The target is a protein of the SRPBCC family, and the binder is a nanobody. The site is a mostly helical surface with hydrophobic side chains alongside polar and charged ones.

Target sequence: MTKNIISKIVELENCSEENLSKAVYKSEIWEEISPVNEMKAEFRSPNVLYSEIIDRVAVLNYPIELQGELVLTDKGVESDKGHLIEFNVRNNKDVKKLEGNLRIKNLQENKVKIGVFIHTFLLESDFLNLVGKNAWELVLRTKITDLLRNLEKLCKERSISNFL

Starting nanobody: QVQLQESGGGLVQAGGSLRLSCAASEHTSSIYSVGWFRQAPGKEREFVAAIHLEVDFTYYADSVKGRFTISRDNAKRTQYLQMSSLKPEDTAVYYCAALSEDSFYIDEDKYDYWGQGTQVTVSS

Folding the sequences together gives this model.
Amino acid sequence: MTKNIISKIVELENCSEENLSKAVYKSEIWEEISPVNEMKAEFRSPNVLYSEIIDRVAVLNYPIELQGELVLTDKGVESDKGHLIEFNVRNNKDVKKLEGNLRIKNLQENKVKIGVFIHTFLLESDFLNLVGKNAWELVLRTKITDLLRNLEKLCKERSISNFL
Amino acid sequence: QVQLQESGGGLVQAGGSLRLSCAASEHTSSIYSVGWFRQAPGKEREFVAAIHLEVDFTYYADSVKGRFTISRDNAKRTQYLQMSSLKPEDTAVYYCAALSEDSFYIDEDKYDYWGQGTQVTVSS
């Protein structure tokens, strides 16, 4: 069992496992919640999200342009653990590997627990030399936090169903 | 609640050095990042430096890069701002701030806990 290098878990109100598991397959949701300056996203097959990102990361003081694919693999619902969706990045010139999963589990009464877990994060060596791996892991941790806070906002506003 | 206490401020001549300390209480929250901010009279508070306590990562404002060093004492919920080659424009009240989320920010709005501040005055 590979140990997670990043684990972020939040409880969200006014969202359900059913709605969130559908929402991850809507490119408009990714465009809405991604904490980046610009994002263009589209599913190019039922489970492959292509995206182009432009972002200014404060600690790097440079704009970053990234593109690649996020592959989603739905593993189904496990009664005690909720819905498992695995993900990995491919076709990204700067990221050799980024692998992990989402866990989405209903709690009582319109409350849902969602976790984002990263177990593998490897960069191409040229990209790594810019700032080092530890700095990029910290950037990733921060982006996941902000992404989950943007999702929390959509849940609080009861806006998720507008995308479904 | 986390309580933060700065110490080590004072009066120093230009070109001198000073070390500020930020001690955190052992209360209910985990602290992941500590930042230093400063506010000169009549100015907005500005970012100085920050450290992520688990990842060995530090970041500095351009105005202090190469002159200030942020560090920590792993055994004692304490981190330090070593200030060298001080200039009159470094005169300010210095605040430490703490983040209880495993993230890294330079925006003051993201920080959860704040100290009361310590005065640093750099004379010509």

Numbering runs sequentially along each chain and follows no antibody scheme. At the start, the nanobody's CDR2 loop meets target A58, V59, N134, A135 and L138. CDR3 shares part of that patch and also reaches target K8, R141, T142, T145, D146 and R149. Every structure, gain and loss described here is a computational estimate, with no measurement behind it. Substitutions are always in the nanobody, and each trial is made from, and compared with, the best design so far.

Q: What does S103G/F104L/K110R do in trial 1?

A: Computed binding goes up, and all three substitutions are carried forward. In CDR3, G103 gives up serine's hydrogen bond to target T145. L104 loses target V59 but still touches L138 and keeps the backbone hydrogen bond to T142. Nanobody R110 adds a salt bridge to target D146, despite lying against the positive R149. CDR2 gains contacts with target E137 and R141, while nanobody E101 and D102 each lose a bond to target K8. The new contacts may outweigh those lost, but no substitution can be credited alone.

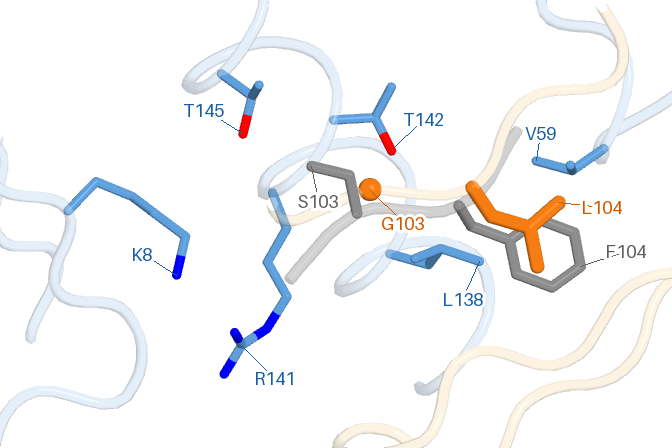
F104L and S103G, with old side chains in gray, new in orange, and target residues including L138, T142 and T145 in blue. Each close-up shows one of several predicted models, with close polar atoms joined by dashes; a bond that most other predictions lack is treated as absent in the text.

Q: How does E54D/V55Y/Y105T fare in trial 2?

A: It brings a large predicted loss, and the nanobody cannot be placed reliably. In CDR2, E54 had paired with target R141, and V55 had rested against target N134, E137 and R141. Aspartate may be too short there and tyrosine too bulky. In CDR3, threonine probably cannot reproduce Y105's hydrogen bond to target D146.

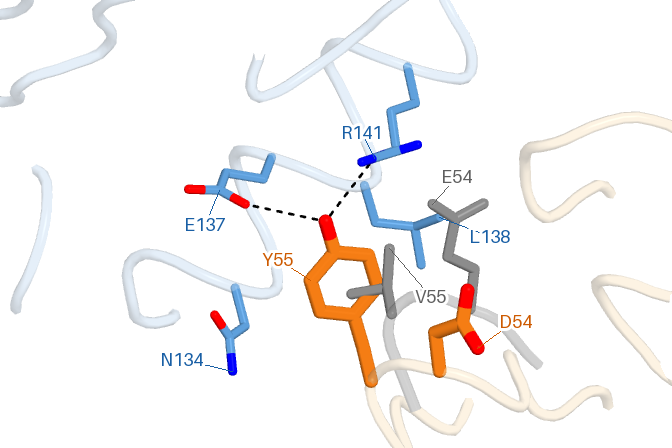
V55Y and E54D beside target N134, E137, L138 and R141.

Q: What follows from E54Y/L104N/R110N in trial 3?

A: Computed binding goes down. The nanobody adopts a different pose, with its N104 hydrogen-bonded to target E69 and its Y54 and N110 lacking stable partners. Removing salt bridges to target R141 and D146, while making a hydrophobic contact polar, plausibly weakens the original arrangement.

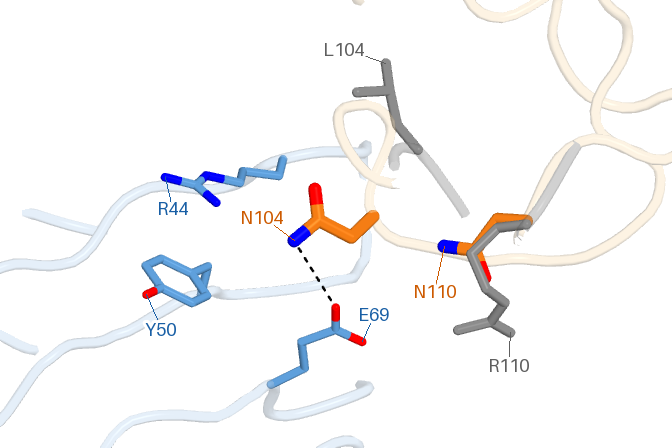
L104N and R110N with target R44, Y50 and E69, the old binder laid onto the new pose.

Q: Trial 4 makes F57W/G103T/R110D. What is the result?

A: The result is a predicted loss. The pose changes: nanobody F57 had covered target N134, A135 and L138, whereas W57 lies among target K81, R103, F117 and their neighbours. Nanobody T103 hydrogen-bonds to target S7, and D110 makes no lasting contact. Even extensive packing around a tryptophan need not improve a design.

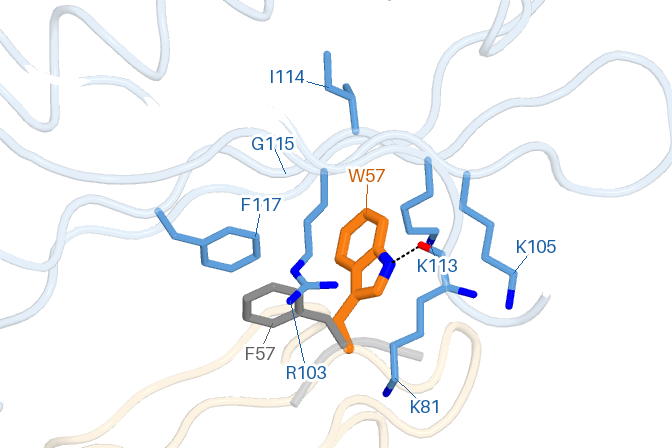
F57W with target residues including K81, R103 and F117, the old binder laid onto the new pose.

Q: What happens with G103L/Y105L/R110K in trial 5?

A: Computed binding goes down sharply, leaving no dependable pose. Nanobody G103 had only grazed target L138 and T142, and leucine may crowd that spot. Leucine at 105 also lacks a hydroxyl to offer target D146. Lysine at 110 restores the starting residue and keeps the charge, so it seems a less likely cause.

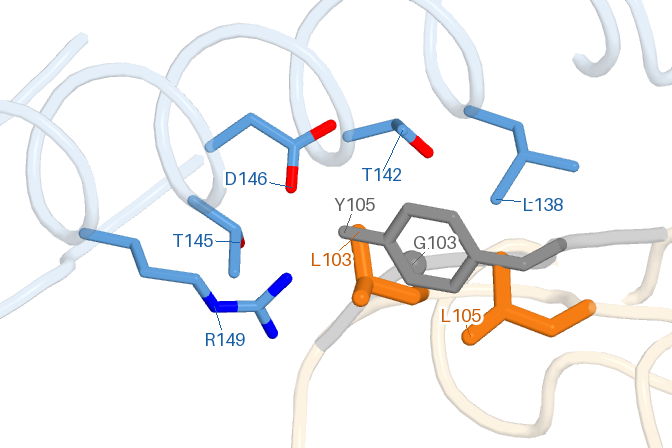
G103L and Y105L near target L138, T142 and D146.

Q: What is the effect of D102Y/G103D/L104R in trial 6?

A: The predicted loss is large, and no convincing complex forms. In CDR3, D102 had made salt bridges with target K8 and R141, which neutral tyrosine cannot do. Arginine at 104 would put a charge against hydrophobic target L138. Either mismatch could matter, as could replacing the glycine.

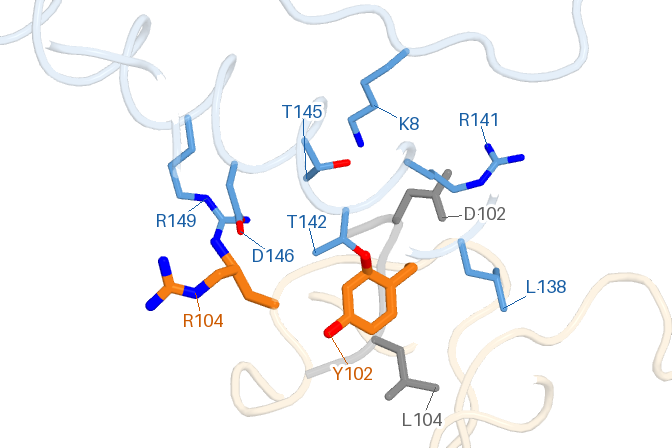
D102Y and L104R near target K8, L138 and R141.

Q: How does trial 7, G103Y/Y105W, turn out?

A: Computed binding goes far down, and the nanobody's position becomes uncertain. Tyrosine puts a ring where CDR3 had no side chain. Tryptophan remains aromatic, but its different shape may not preserve Y105's fit against target T142 and D146.

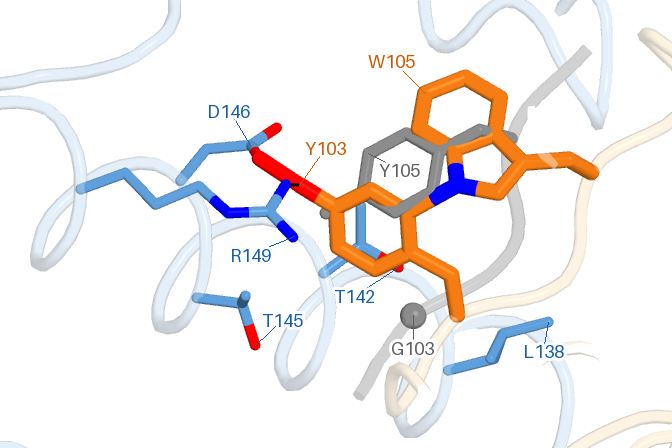
G103Y and Y105W beside target L138, T142 and D146.

Q: What comes of F57L/G103N/Y105F in trial 8?

A: A large predicted loss follows, without a trustworthy pose. Phenylalanine at 105 removes the hydroxyl that presumably bonds to target D146, and leucine at 57 offers less surface to target A135 and L138. Nanobody G103 is replaced too, so the hydroxyl's own worth remains unknown.

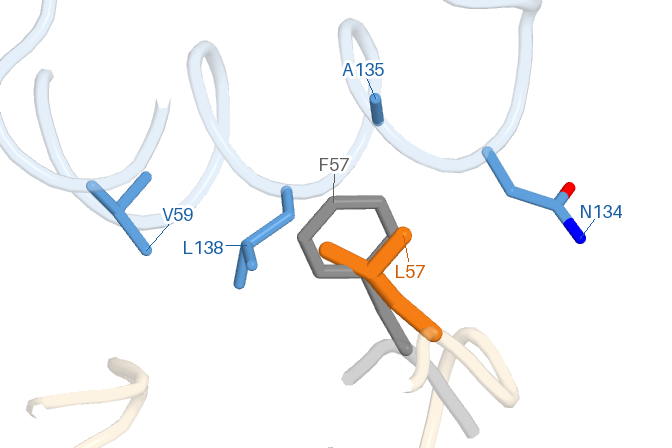
F57L with target V59, N134, A135 and L138.

Q: Trial 9 introduces E54W/D56Q/R110E. How does it compare?

A: Computed binding goes down steeply, and no clear placement emerges. Glutamate at 110 would face target D146 with a like charge, possibly turning attraction into repulsion. Tryptophan at 54 replaces the partner of target R141 with a bulky ring. Nanobody D56 had only brushed target N134.

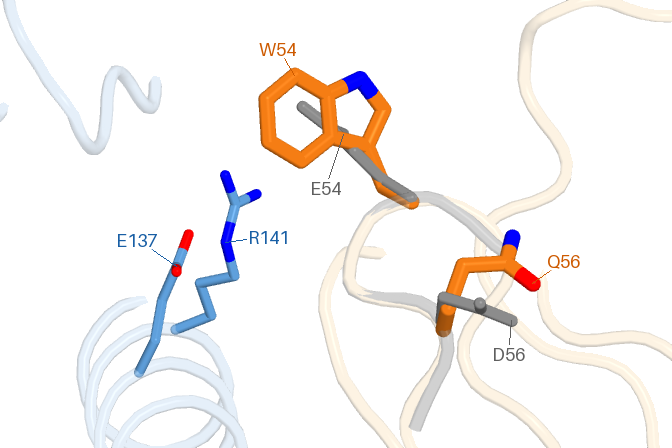
E54W and D56Q near target E137 and R141, the variant laid onto the earlier design's pose.

Q: What does H52Y/G103F/R110H do in trial 10?

A: It gives a large predicted loss, with the pose unresolved. Nanobody positions 52 and 103 both border target L138, so enlarging them together may overfill that space. Histidine, mostly neutral, is also unlikely to maintain R110's salt bridge to target D146.

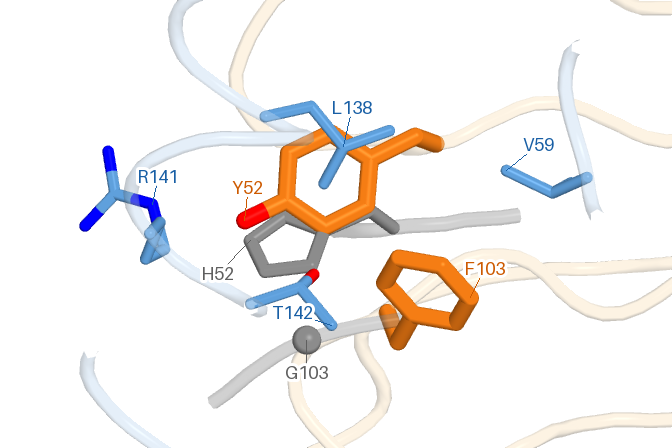
G103F and H52Y with target V59, L138, R141 and T142.

Q: How does D56R/L99S/S100R fare in trial 11?

A: It yields a predicted gain and becomes the best design so far. Neither R56 in CDR2 nor S99 and R100 in CDR3 touch the target consistently, and nanobody E101 stops resting on target T145. The contacts do not explain this gain.

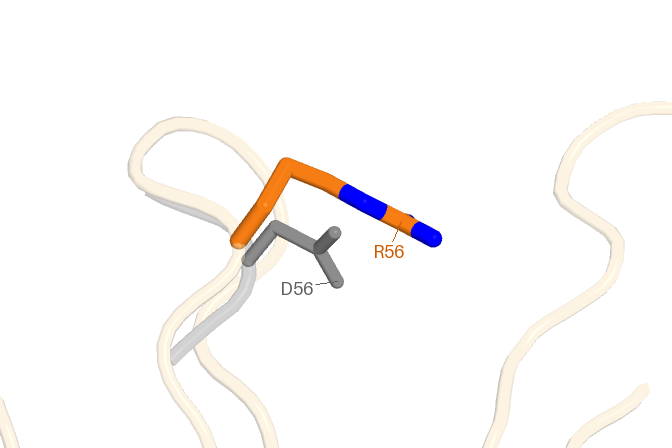
D56R, with no target residue close enough to be drawn.

Q: What happens with Y59L/G103Y/R110N in trial 12?

A: Computed binding goes down a long way, and the nanobody finds no reliable position. Its Y59, in CDR2, had hydrogen-bonded to the backbone of target A58 and leaned on V59. Leucine lacks tyrosine's hydroxyl, asparagine cannot form the salt bridge to target D146, and a ring at 103 may again cause crowding.

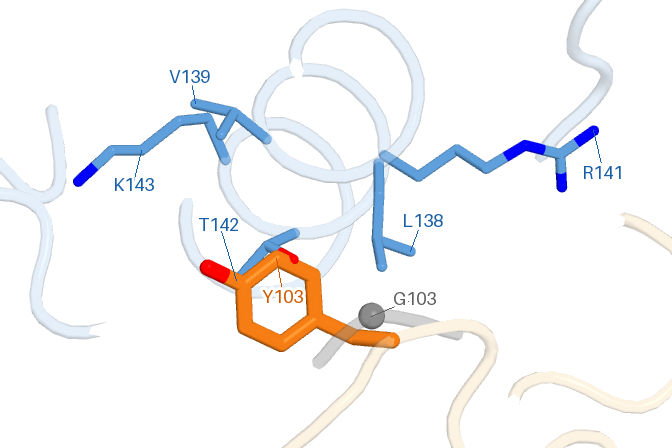
G103Y near target L138, V139 and T142, the variant laid onto the earlier design's pose.

Q: Trial 13 makes H52L/V55T/F57Y. What is the outcome?

A: The outcome is a large predicted loss, with no well-defined complex. These CDR2 positions had together covered target V59 and the helical stretch from N134 to R141. Threonine and tyrosine add hydroxyls to nonpolar side chains, and leucine replaces a flat ring. CDR3 is unchanged, suggesting that CDR2 packing matters in its own right.

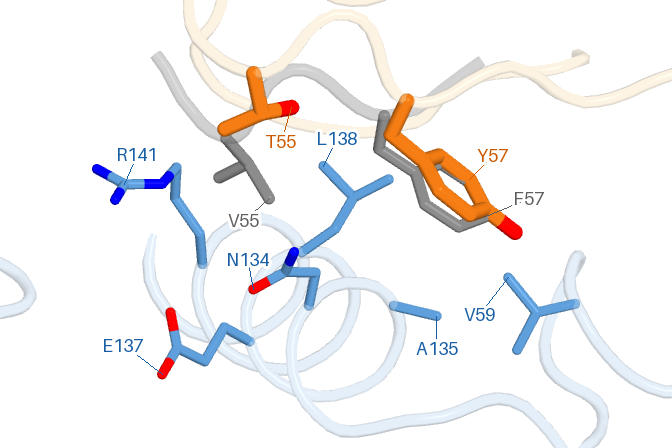
F57Y and V55T beside target V59, N134, A135 and L138.

Q: What follows from H52M/G103T in trial 14?

A: Computed binding goes down greatly, and the pose is left in doubt. Flexible methionine may fit target L138 less well than nanobody H52 does. Branched threonine may crowd target T142 or restrict a backbone shape that glycine allows.

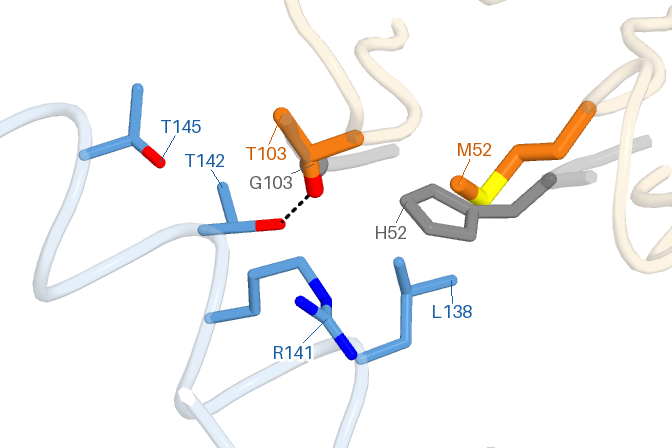
G103T and H52M with target L138, R141, T142 and T145.

Q: What is the effect of E54G/E108A in trial 15?

A: Computed binding goes up, and both substitutions are kept. Nanobody G54 loses the salt bridge to target R141, and neighbouring V55 loses touch with target E137. Position 108 in CDR3 has no stable contact before or after. The bridge therefore appears dispensable here, though the contacts leave the gain unexplained.

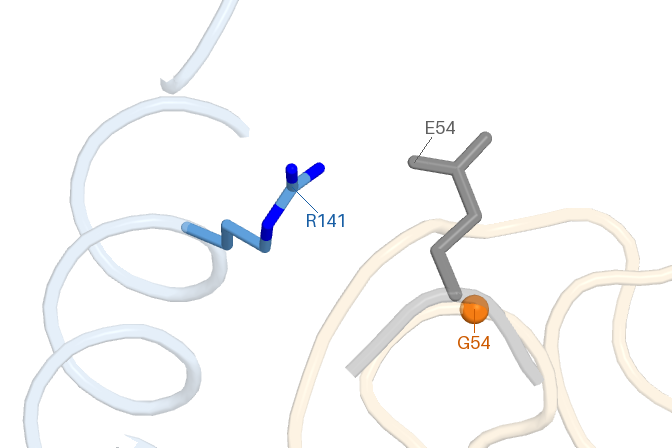
E54G beside target R141.

Q: How does trial 16, G103E/L104V/Y105T, turn out?

A: It produces a large predicted loss and no credible pose. Valine may fall short of target V59 and L138, both touched by nanobody L104 at this stage. Threonine probably loses Y105's reach to target D146, while glutamate brings bulk and charge next to target L138.

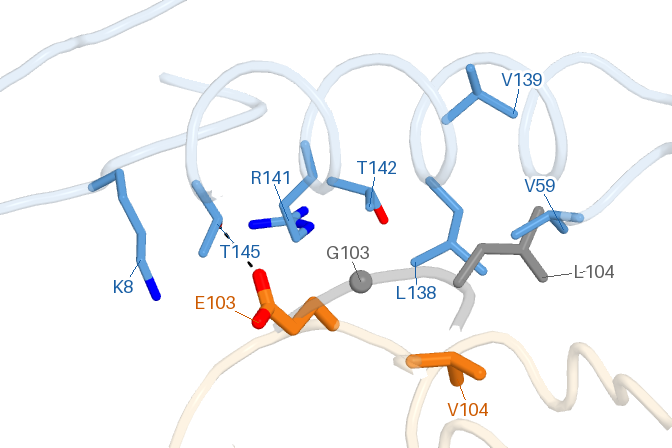
L104V and G103E near target V59, L138 and T142.

The best design overall comes from trial 15. It carries E54G/D56R/L99S/S100R/S103G/F104L/E108A/K110R and shows a large predicted gain over the start, with a confidently modelled interface.

Final nanobody: QVQLQESGGGLVQAGGSLRLSCAASEHTSSIYSVGWFRQAPGKEREFVAAIHLGVRFTYYADSVKGRFTISRDNAKRTQYLQMSSLKPEDTAVYYCAASREDGLYIDADRYDYWGQGTQVTVSS

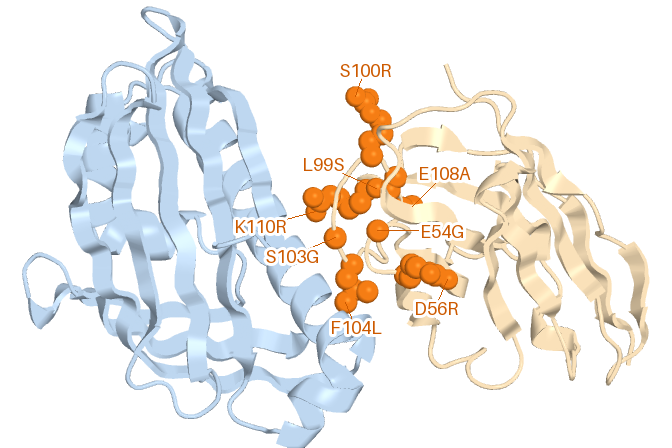
The whole final complex, with the target pale blue, the binder pale orange and side chains that differ from the start as orange spheres.

The predictions favor a binder that covers the target's hydrophobic patch and pairs with the charges beside it. In CDR2, the rings of H52, F57 and Y59 and the compact V55 together cover target V59, N134, A135 and L138, helped by aliphatic L104 and I106 in CDR3. An acid at nanobody 102 suits target K8 and R141, and another at 101 pairs with target R149. Tyrosine at nanobody 105 and arginine at 110 both engage target D146.

The predictions also favor glycine at nanobody 103, since every trial replacing it brings a computed loss. Position 54 accepts glycine and seems not to need its salt bridge. The changes to avoid appear to be bulk at 103, polar or charged side chains at 104, acids at 110, and replacement of Y105 or the CDR2 packing residues. Because every trial combines substitutions, each of these preferences remains an inference.